The binder covers a surface of the transcriptional regulator MraZ where an acidic loop lies beside short helical stretches bearing nonpolar side chains. Every structure and every effect on binding described here is computed, and none is measured.

The target sequence is MFLSTFEKQLDSKRRIVVPQEFRAAVSGPFDGIFCFPSIEADCLEAGGKALFDRYQAVIEEMPFGDPTRTALETSILGGMAKLTFDTAGRITLPDHLCDMFGLTDSVAVVGMGERFQIWSREAFQAHRAQQRDLAREGLAALRAQQRAAKFAGGAA

The starting binder, a 78-residue minibinder, is SRLRRRFFERVLAEMRRRGGGYERNIRLARELEARPETTVLQAMVILHSKFLNEGDKAMMRAVLRAWKEYKREAAAAS

The binder's third helix makes most of the contacts. Its Leu41, Gln42 and Val45 meet the target between Pro37 and Ala41, while Met44, Ile46, His48, Ser49 and Leu52 meet the target's helices. The fourth helix adds Leu64 and Lys71, and Arg35, in a loop, hydrogen-bonds to target Thr68. Below, mutated positions are always the binder's, and each mutant is built from and compared with the running best, initially the starting design.

Carrying methionine in place of Leu41, the binder is probably much weaker than the running best. Leucine rests against target Ile39, Glu40 and Ala41, whereas the mutant has no reliable placement. Both side chains are nonpolar, so leucine's branched shape may be what suits this loop.

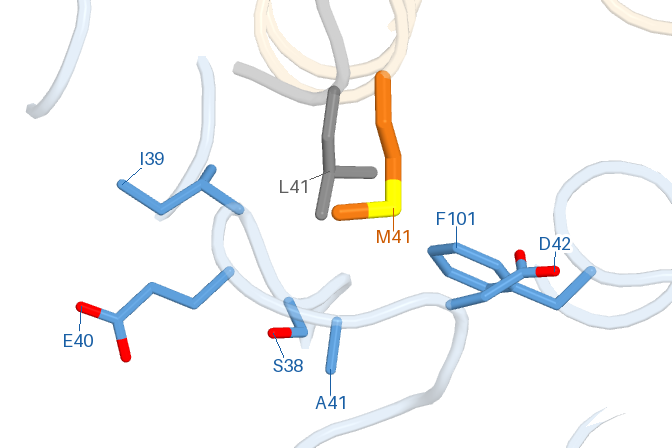
Methionine (orange) in place of Leu41 (gray), with target residues (blue) including Ile39, Glu40 and Ala41. Throughout, dashed lines are the polar contacts of just the one model drawn; some don't hold up in repeat predictions, and the text doesn't count them.

Under lysine in place of Met44, predicted binding is far worse. Methionine lies against target Met100, and the mutant cannot be positioned with confidence. Burying a charge on that nonpolar patch is probably costly.

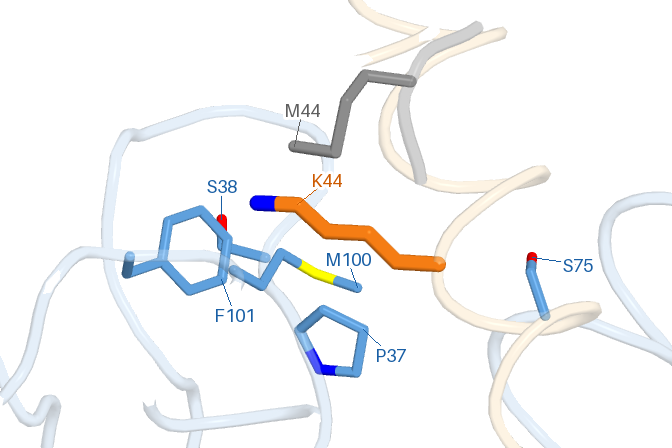
Lysine in place of Met44, overlaid on the earlier design's pose, near target Met100 and Phe101.

Introduce alanine in place of Leu41 and aspartate in place of Lys71, and what you get is a steep decline in predicted binding. No dependable complex emerges. Alanine offers the loop little to pack against, and aspartate puts a like charge where lysine forms a salt bridge with target Asp42; either could be responsible.

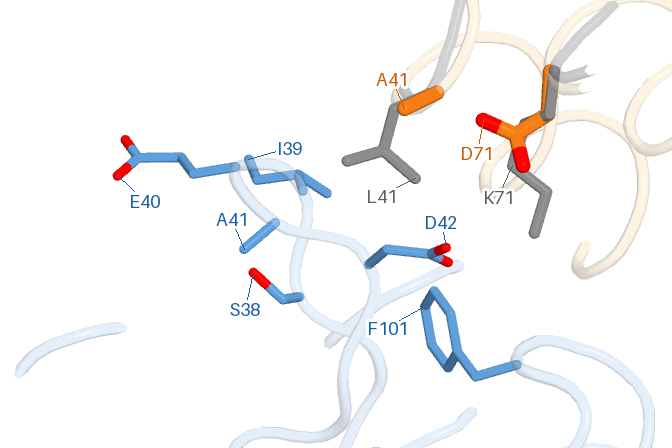
Alanine at 41 and aspartate at 71, overlaid on the earlier design's pose, with target Ser38 to Asp42.

If lysine is put in place of Ile46 and arginine in place of Lys50, the binder is expected to bind far worse. Isoleucine contacts target Ala71 and Leu72, while Lys50 only grazes Thr74. The mutant's placement is uncertain, and a charge on the nonpolar contact is the likelier, though unisolated, cause.

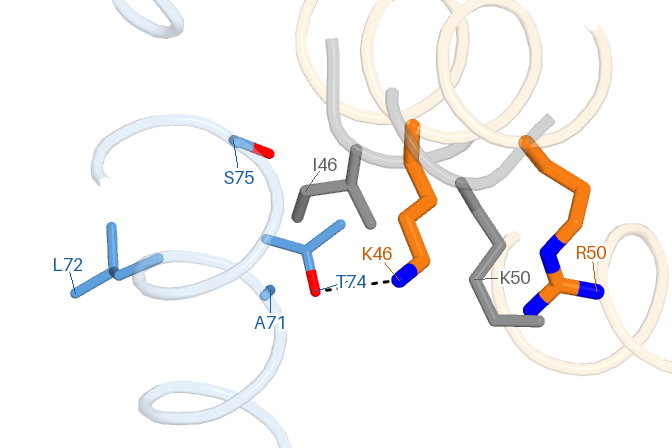
Lysine at 46 and arginine at 50, with target Ala71, Leu72, Thr74 and Ser75.

Within the binder, tyrosine in place of His48 increases predicted affinity. Histidine packs against target Met100; tyrosine keeps that contact and also reaches His96. The larger aromatic side chain seems to span the two, and this mutant becomes the running best.

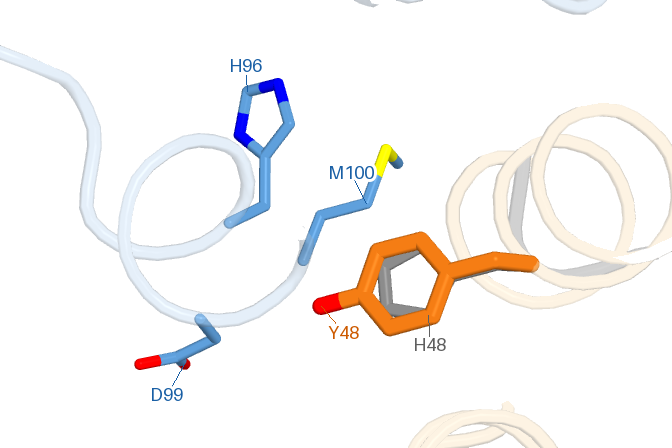
Tyrosine in place of His48, with target His96, Asp99 and Met100.

With alanine in place of Ser49, modelled binding is much weaker than for the running best. Both residues touch target Ser75, although the binder's Leu64 loses contact with Met100. These contacts do not explain so large a cost for removing a hydroxyl.

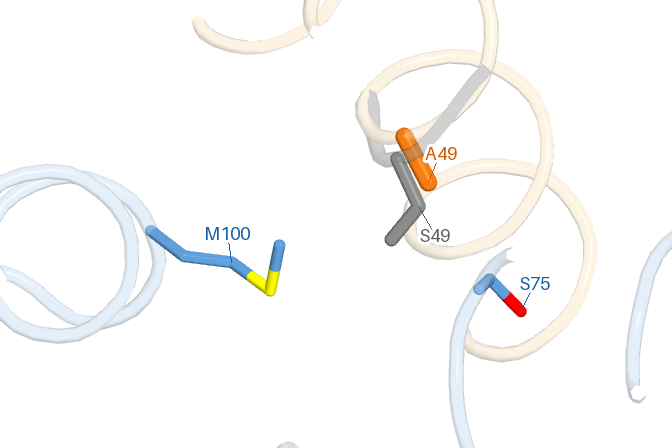
Alanine in place of Ser49, with target Ser75 and Met100.

Carrying tyrosine in place of Met44 and glutamine in place of Val45, the binder is probably far weaker. Methionine meets target Met100 and valine meets Pro37 and Ile39, but the mutant finds no convincing pose. A rigid ring may crowd the first site, or a polar amide may be ill suited to the second.

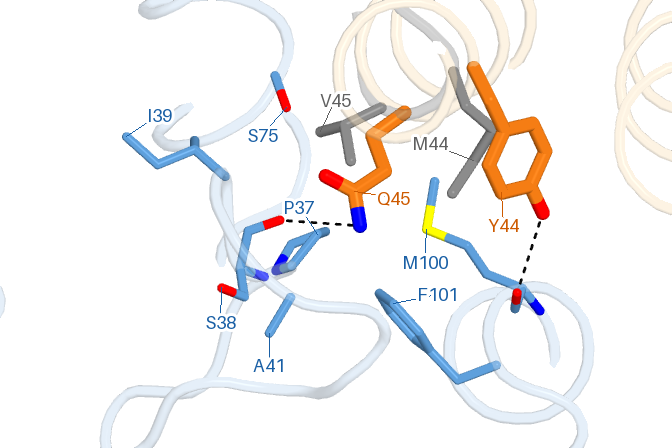
Tyrosine at 44 and glutamine at 45, with target Pro37, Ile39, Met100 and Phe101.

Under phenylalanine in place of Leu28 and histidine in place of Tyr48, predicted binding is worse. Neither residue at 28, in the second helix, touches the target consistently. Histidine keeps target Met100 but gives up His96, which agrees with the earlier single mutation at 48.

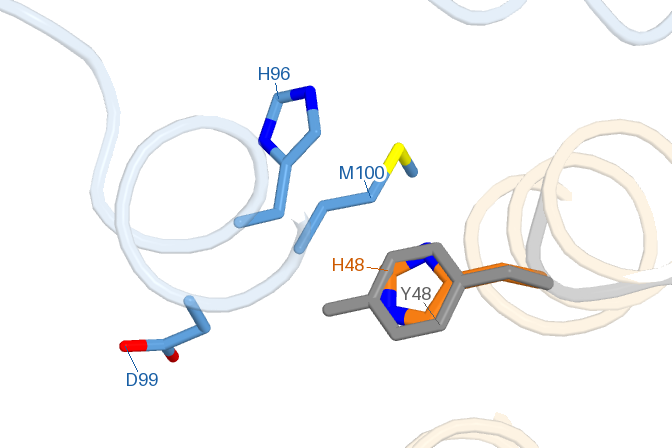
Histidine in place of Tyr48, with target His96, Asp99 and Met100.

Introduce tryptophan in place of Met44 and arginine in place of Lys71, and predicted binding falls sharply. Tryptophan adds target Phe101 to the Met100 contact, and arginine preserves the salt bridge with Asp42. Elsewhere, the binder's Ser49 gains target Thr74 and its Leu64 loses Asp99. The bulky indole may displace the helices, although the contacts alone do not account for the drop.

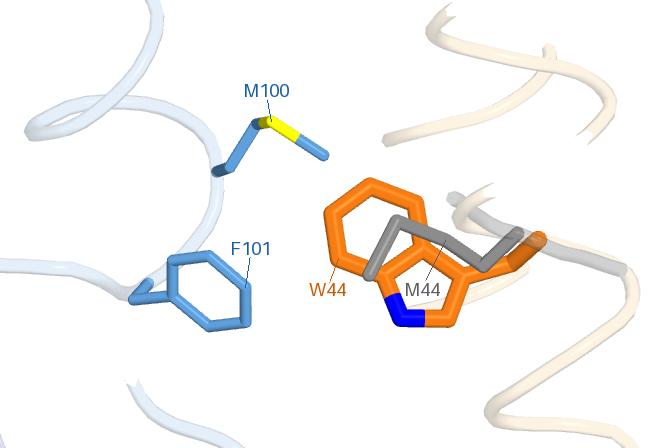
Tryptophan in place of Met44, with target Met100 and Phe101.

If tyrosine is put in place of Leu64, the binder is expected to bind much worse. Leucine sits against target Asp99 and Met100, and the mutant has no trustworthy pose. There is probably too little room for an aromatic ring.

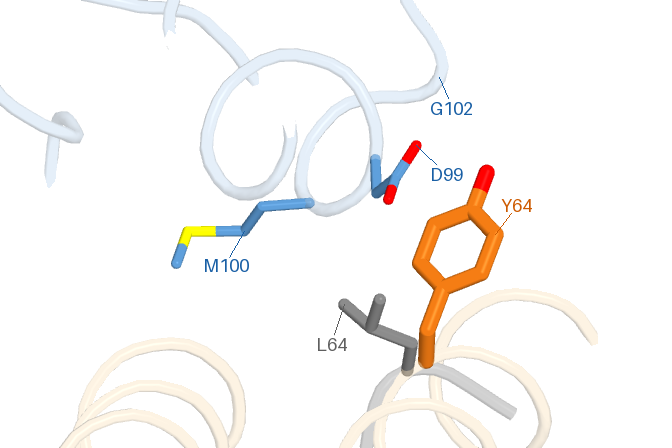
Tyrosine in place of Leu64, with target Asp99, Met100 and Gly102.

Within the binder, tryptophan in place of Leu52 together with valine in place of Leu64 increases predicted affinity. Tryptophan offers target His96 a broader face than leucine does, while valine keeps Met100 and releases Asp99. The binder's Met44 now reaches Phe101, its Tyr48 hydrogen-bonds to the backbone of His96, and its Trp67 hydrogen-bonds to Asp42. The pair may let the helices seat more closely, though neither mutation can be credited alone. Both pass into the running best.

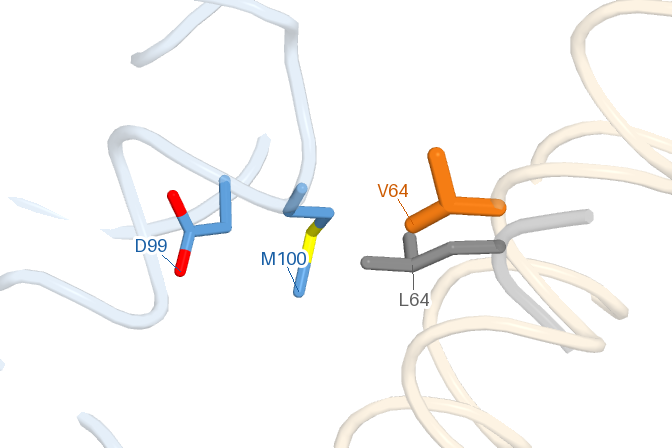
Valine in place of Leu64, with target Asp99 and Met100.

With leucine in place of Tyr48 and threonine in place of Asn53, modelled binding is far weaker. The complex is no longer well defined. Asparagine only brushes target Thr74, so suspicion falls on losing tyrosine, which packs against His96 and Met100 and makes a backbone hydrogen bond that leucine's side chain cannot.

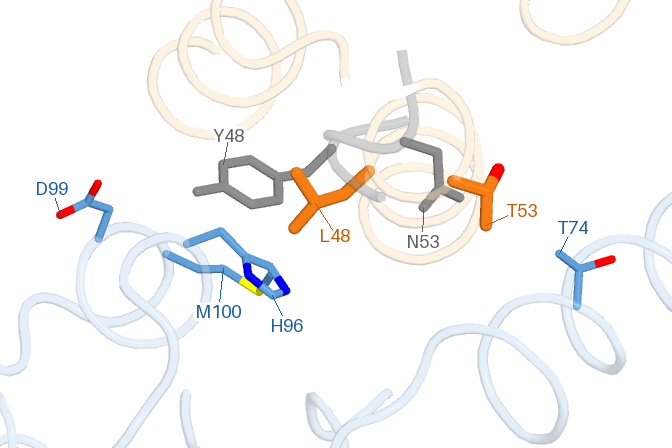
Leucine at 48 and threonine at 53, with target Thr74, His96 and Met100.

Carrying arginine in place of Leu28 and glutamine in place of Asn53, the binder is probably stronger than the running best. Arginine just reaches target Ala71, where leucine has no lasting contact, and glutamine skims Gly78 as well as Thr74. Long polar side chains plausibly suit the rim, but such light contacts explain little. Both mutations are carried forward.

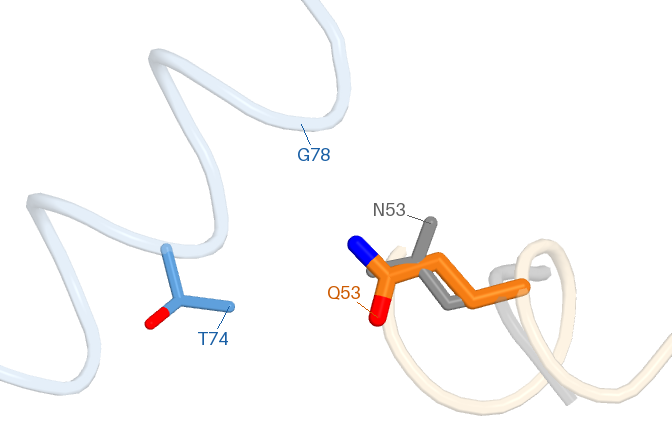
Glutamine in place of Asn53, with target Thr74 and Gly78.

Under threonine in place of Gln42 and tyrosine in place of Gln53, predicted binding is worse. Glutamine 42 packs against target Ile39, whereas the shorter threonine only grazes Ile39 and Leu72. Tyrosine packs against Thr74 and Gly78 and hydrogen-bonds to their backbone and that of Gly79. Either these additions fail to offset the looser packing at 42, or the ring carries a cost of its own.

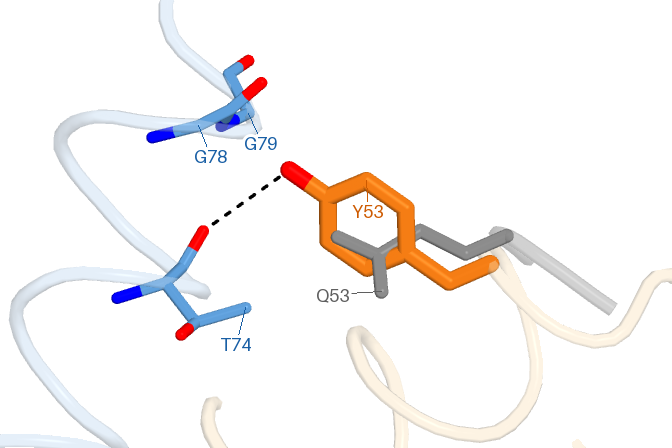
Tyrosine in place of Gln53, with target Thr74, Gly78 and Gly79.

Introduce glutamine in place of Arg28 and arginine in place of Ile46, and the result is a decline in predicted binding. Position 28 loses its faint contact with target Ala71. Arginine at 46 still meets Ala71, but the binder's Met44 loses Phe101 and its Val64 loses Met100. A long, charged side chain here may unsettle packing across the interface.

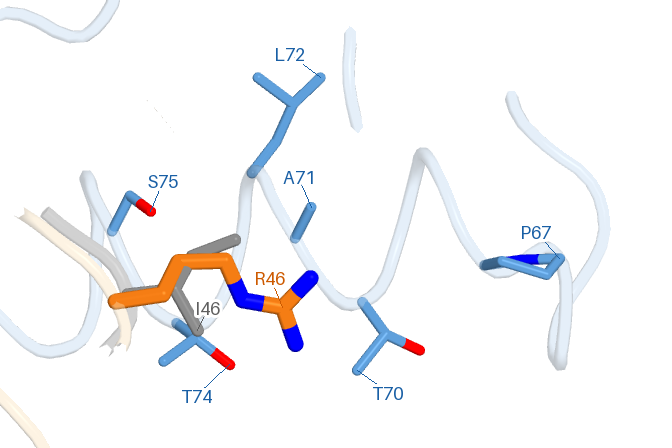
Arginine in place of Ile46, with target Ala71, Leu72, Thr74 and Ser75.

If leucine is put in place of both Arg35 and Met44, the binder is expected to bind about equally well. Position 35 trades a salt bridge with target Asp66 and a hydrogen bond to Thr68 for packing against Pro67. Leucine at 44 keeps Met100 and loses Phe101, which the binder's Leu41 picks up. Both mutations may be tolerated, or their effects may cancel; the running best is unchanged.

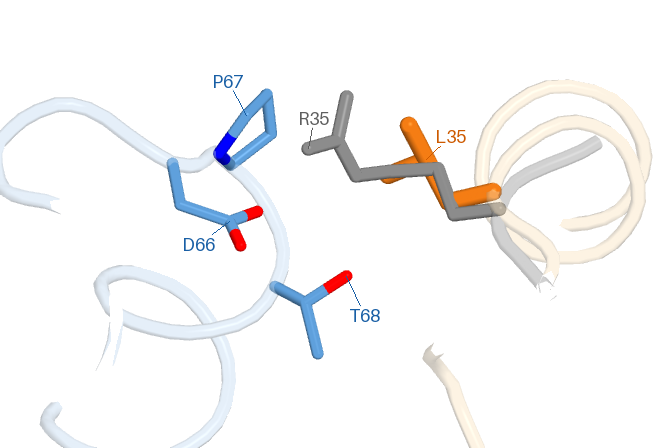
Leucine in place of Arg35, with target Asp66, Pro67 and Thr68.

Within the binder, tyrosine in place of Leu41 together with leucine in place of Ile46 greatly decreases predicted affinity. Leucine at 46 keeps target Ala71. Tyrosine extends the contacts at 41 to Ser38, Asp42 and Phe101, and hydrogen-bonds to the backbone of Ser38 and Ala41. However, the binder's Met44 loses Phe101, its Trp67 loses the hydrogen bond to Asp42, and its Lys71 loses packing there. The ring may gain its contacts at its neighbours' expense.

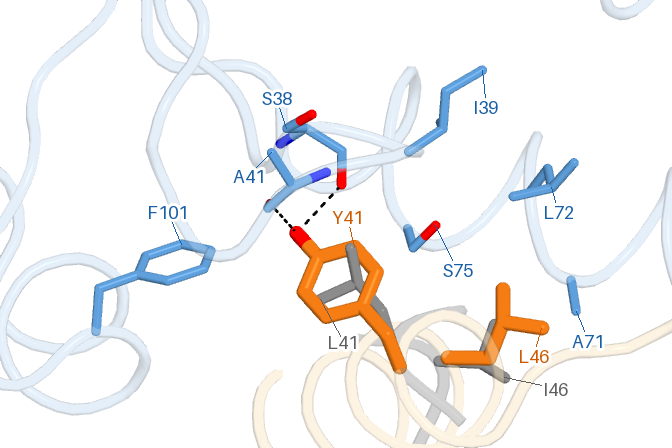
Tyrosine at 41 and leucine at 46, with target Ser38, Ile39, Ala41, Ala71 and Phe101.

The best design overall combines Arg28, Tyr48, Trp52, Gln53 and Val64. It is predicted to bind far better than the starting design, through a confidently modelled interface.

Its sequence is SRLRRRFFERVLAEMRRRGGGYERNIRRARELEARPETTVLQAMVILYSKFWQEGDKAMMRAVVRAWKEYKREAAAAS

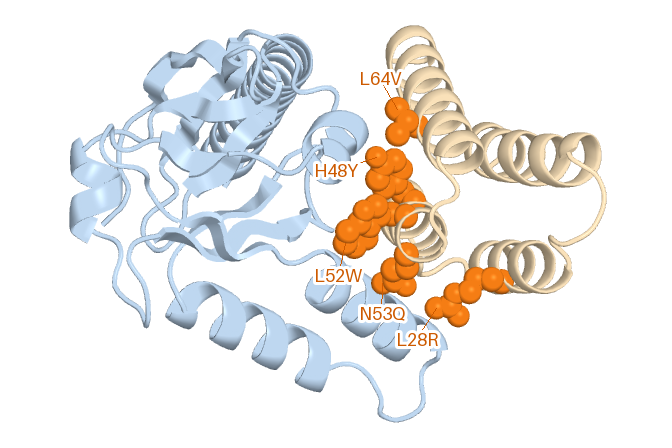
The final complex, with the target pale blue, the binder pale orange and the side chains that differ from the start as orange spheres.

Against this target, the predictions favor closely fitted aliphatic side chains at the centre of the interface: leucine at binder position 41 against the Ile39 to Ala41 loop, methionine or possibly leucine at 44 against Met100, valine at 45 against Pro37, and isoleucine at 46 against Ala71. Around target His96 they favor aromatics, most clearly tyrosine at 48, and also tryptophan at 52 when paired with a compact valine at 64. The preferred design keeps Gln42 and Ser49, engages target Asp42 through Trp67 and Lys71, and carries long polar residues at 28 and 53, while Arg35 may be replaceable.

The predictions disfavor lysine at 44, tyrosine at 64, alanine at 49 and even methionine at 41. On the less direct evidence of paired mutations, they also discourage rings at 41 and 44, positive charge at 46 and negative charge at 71. Extra contacts at one position do not reliably improve predicted binding, particularly when others are lost nearby.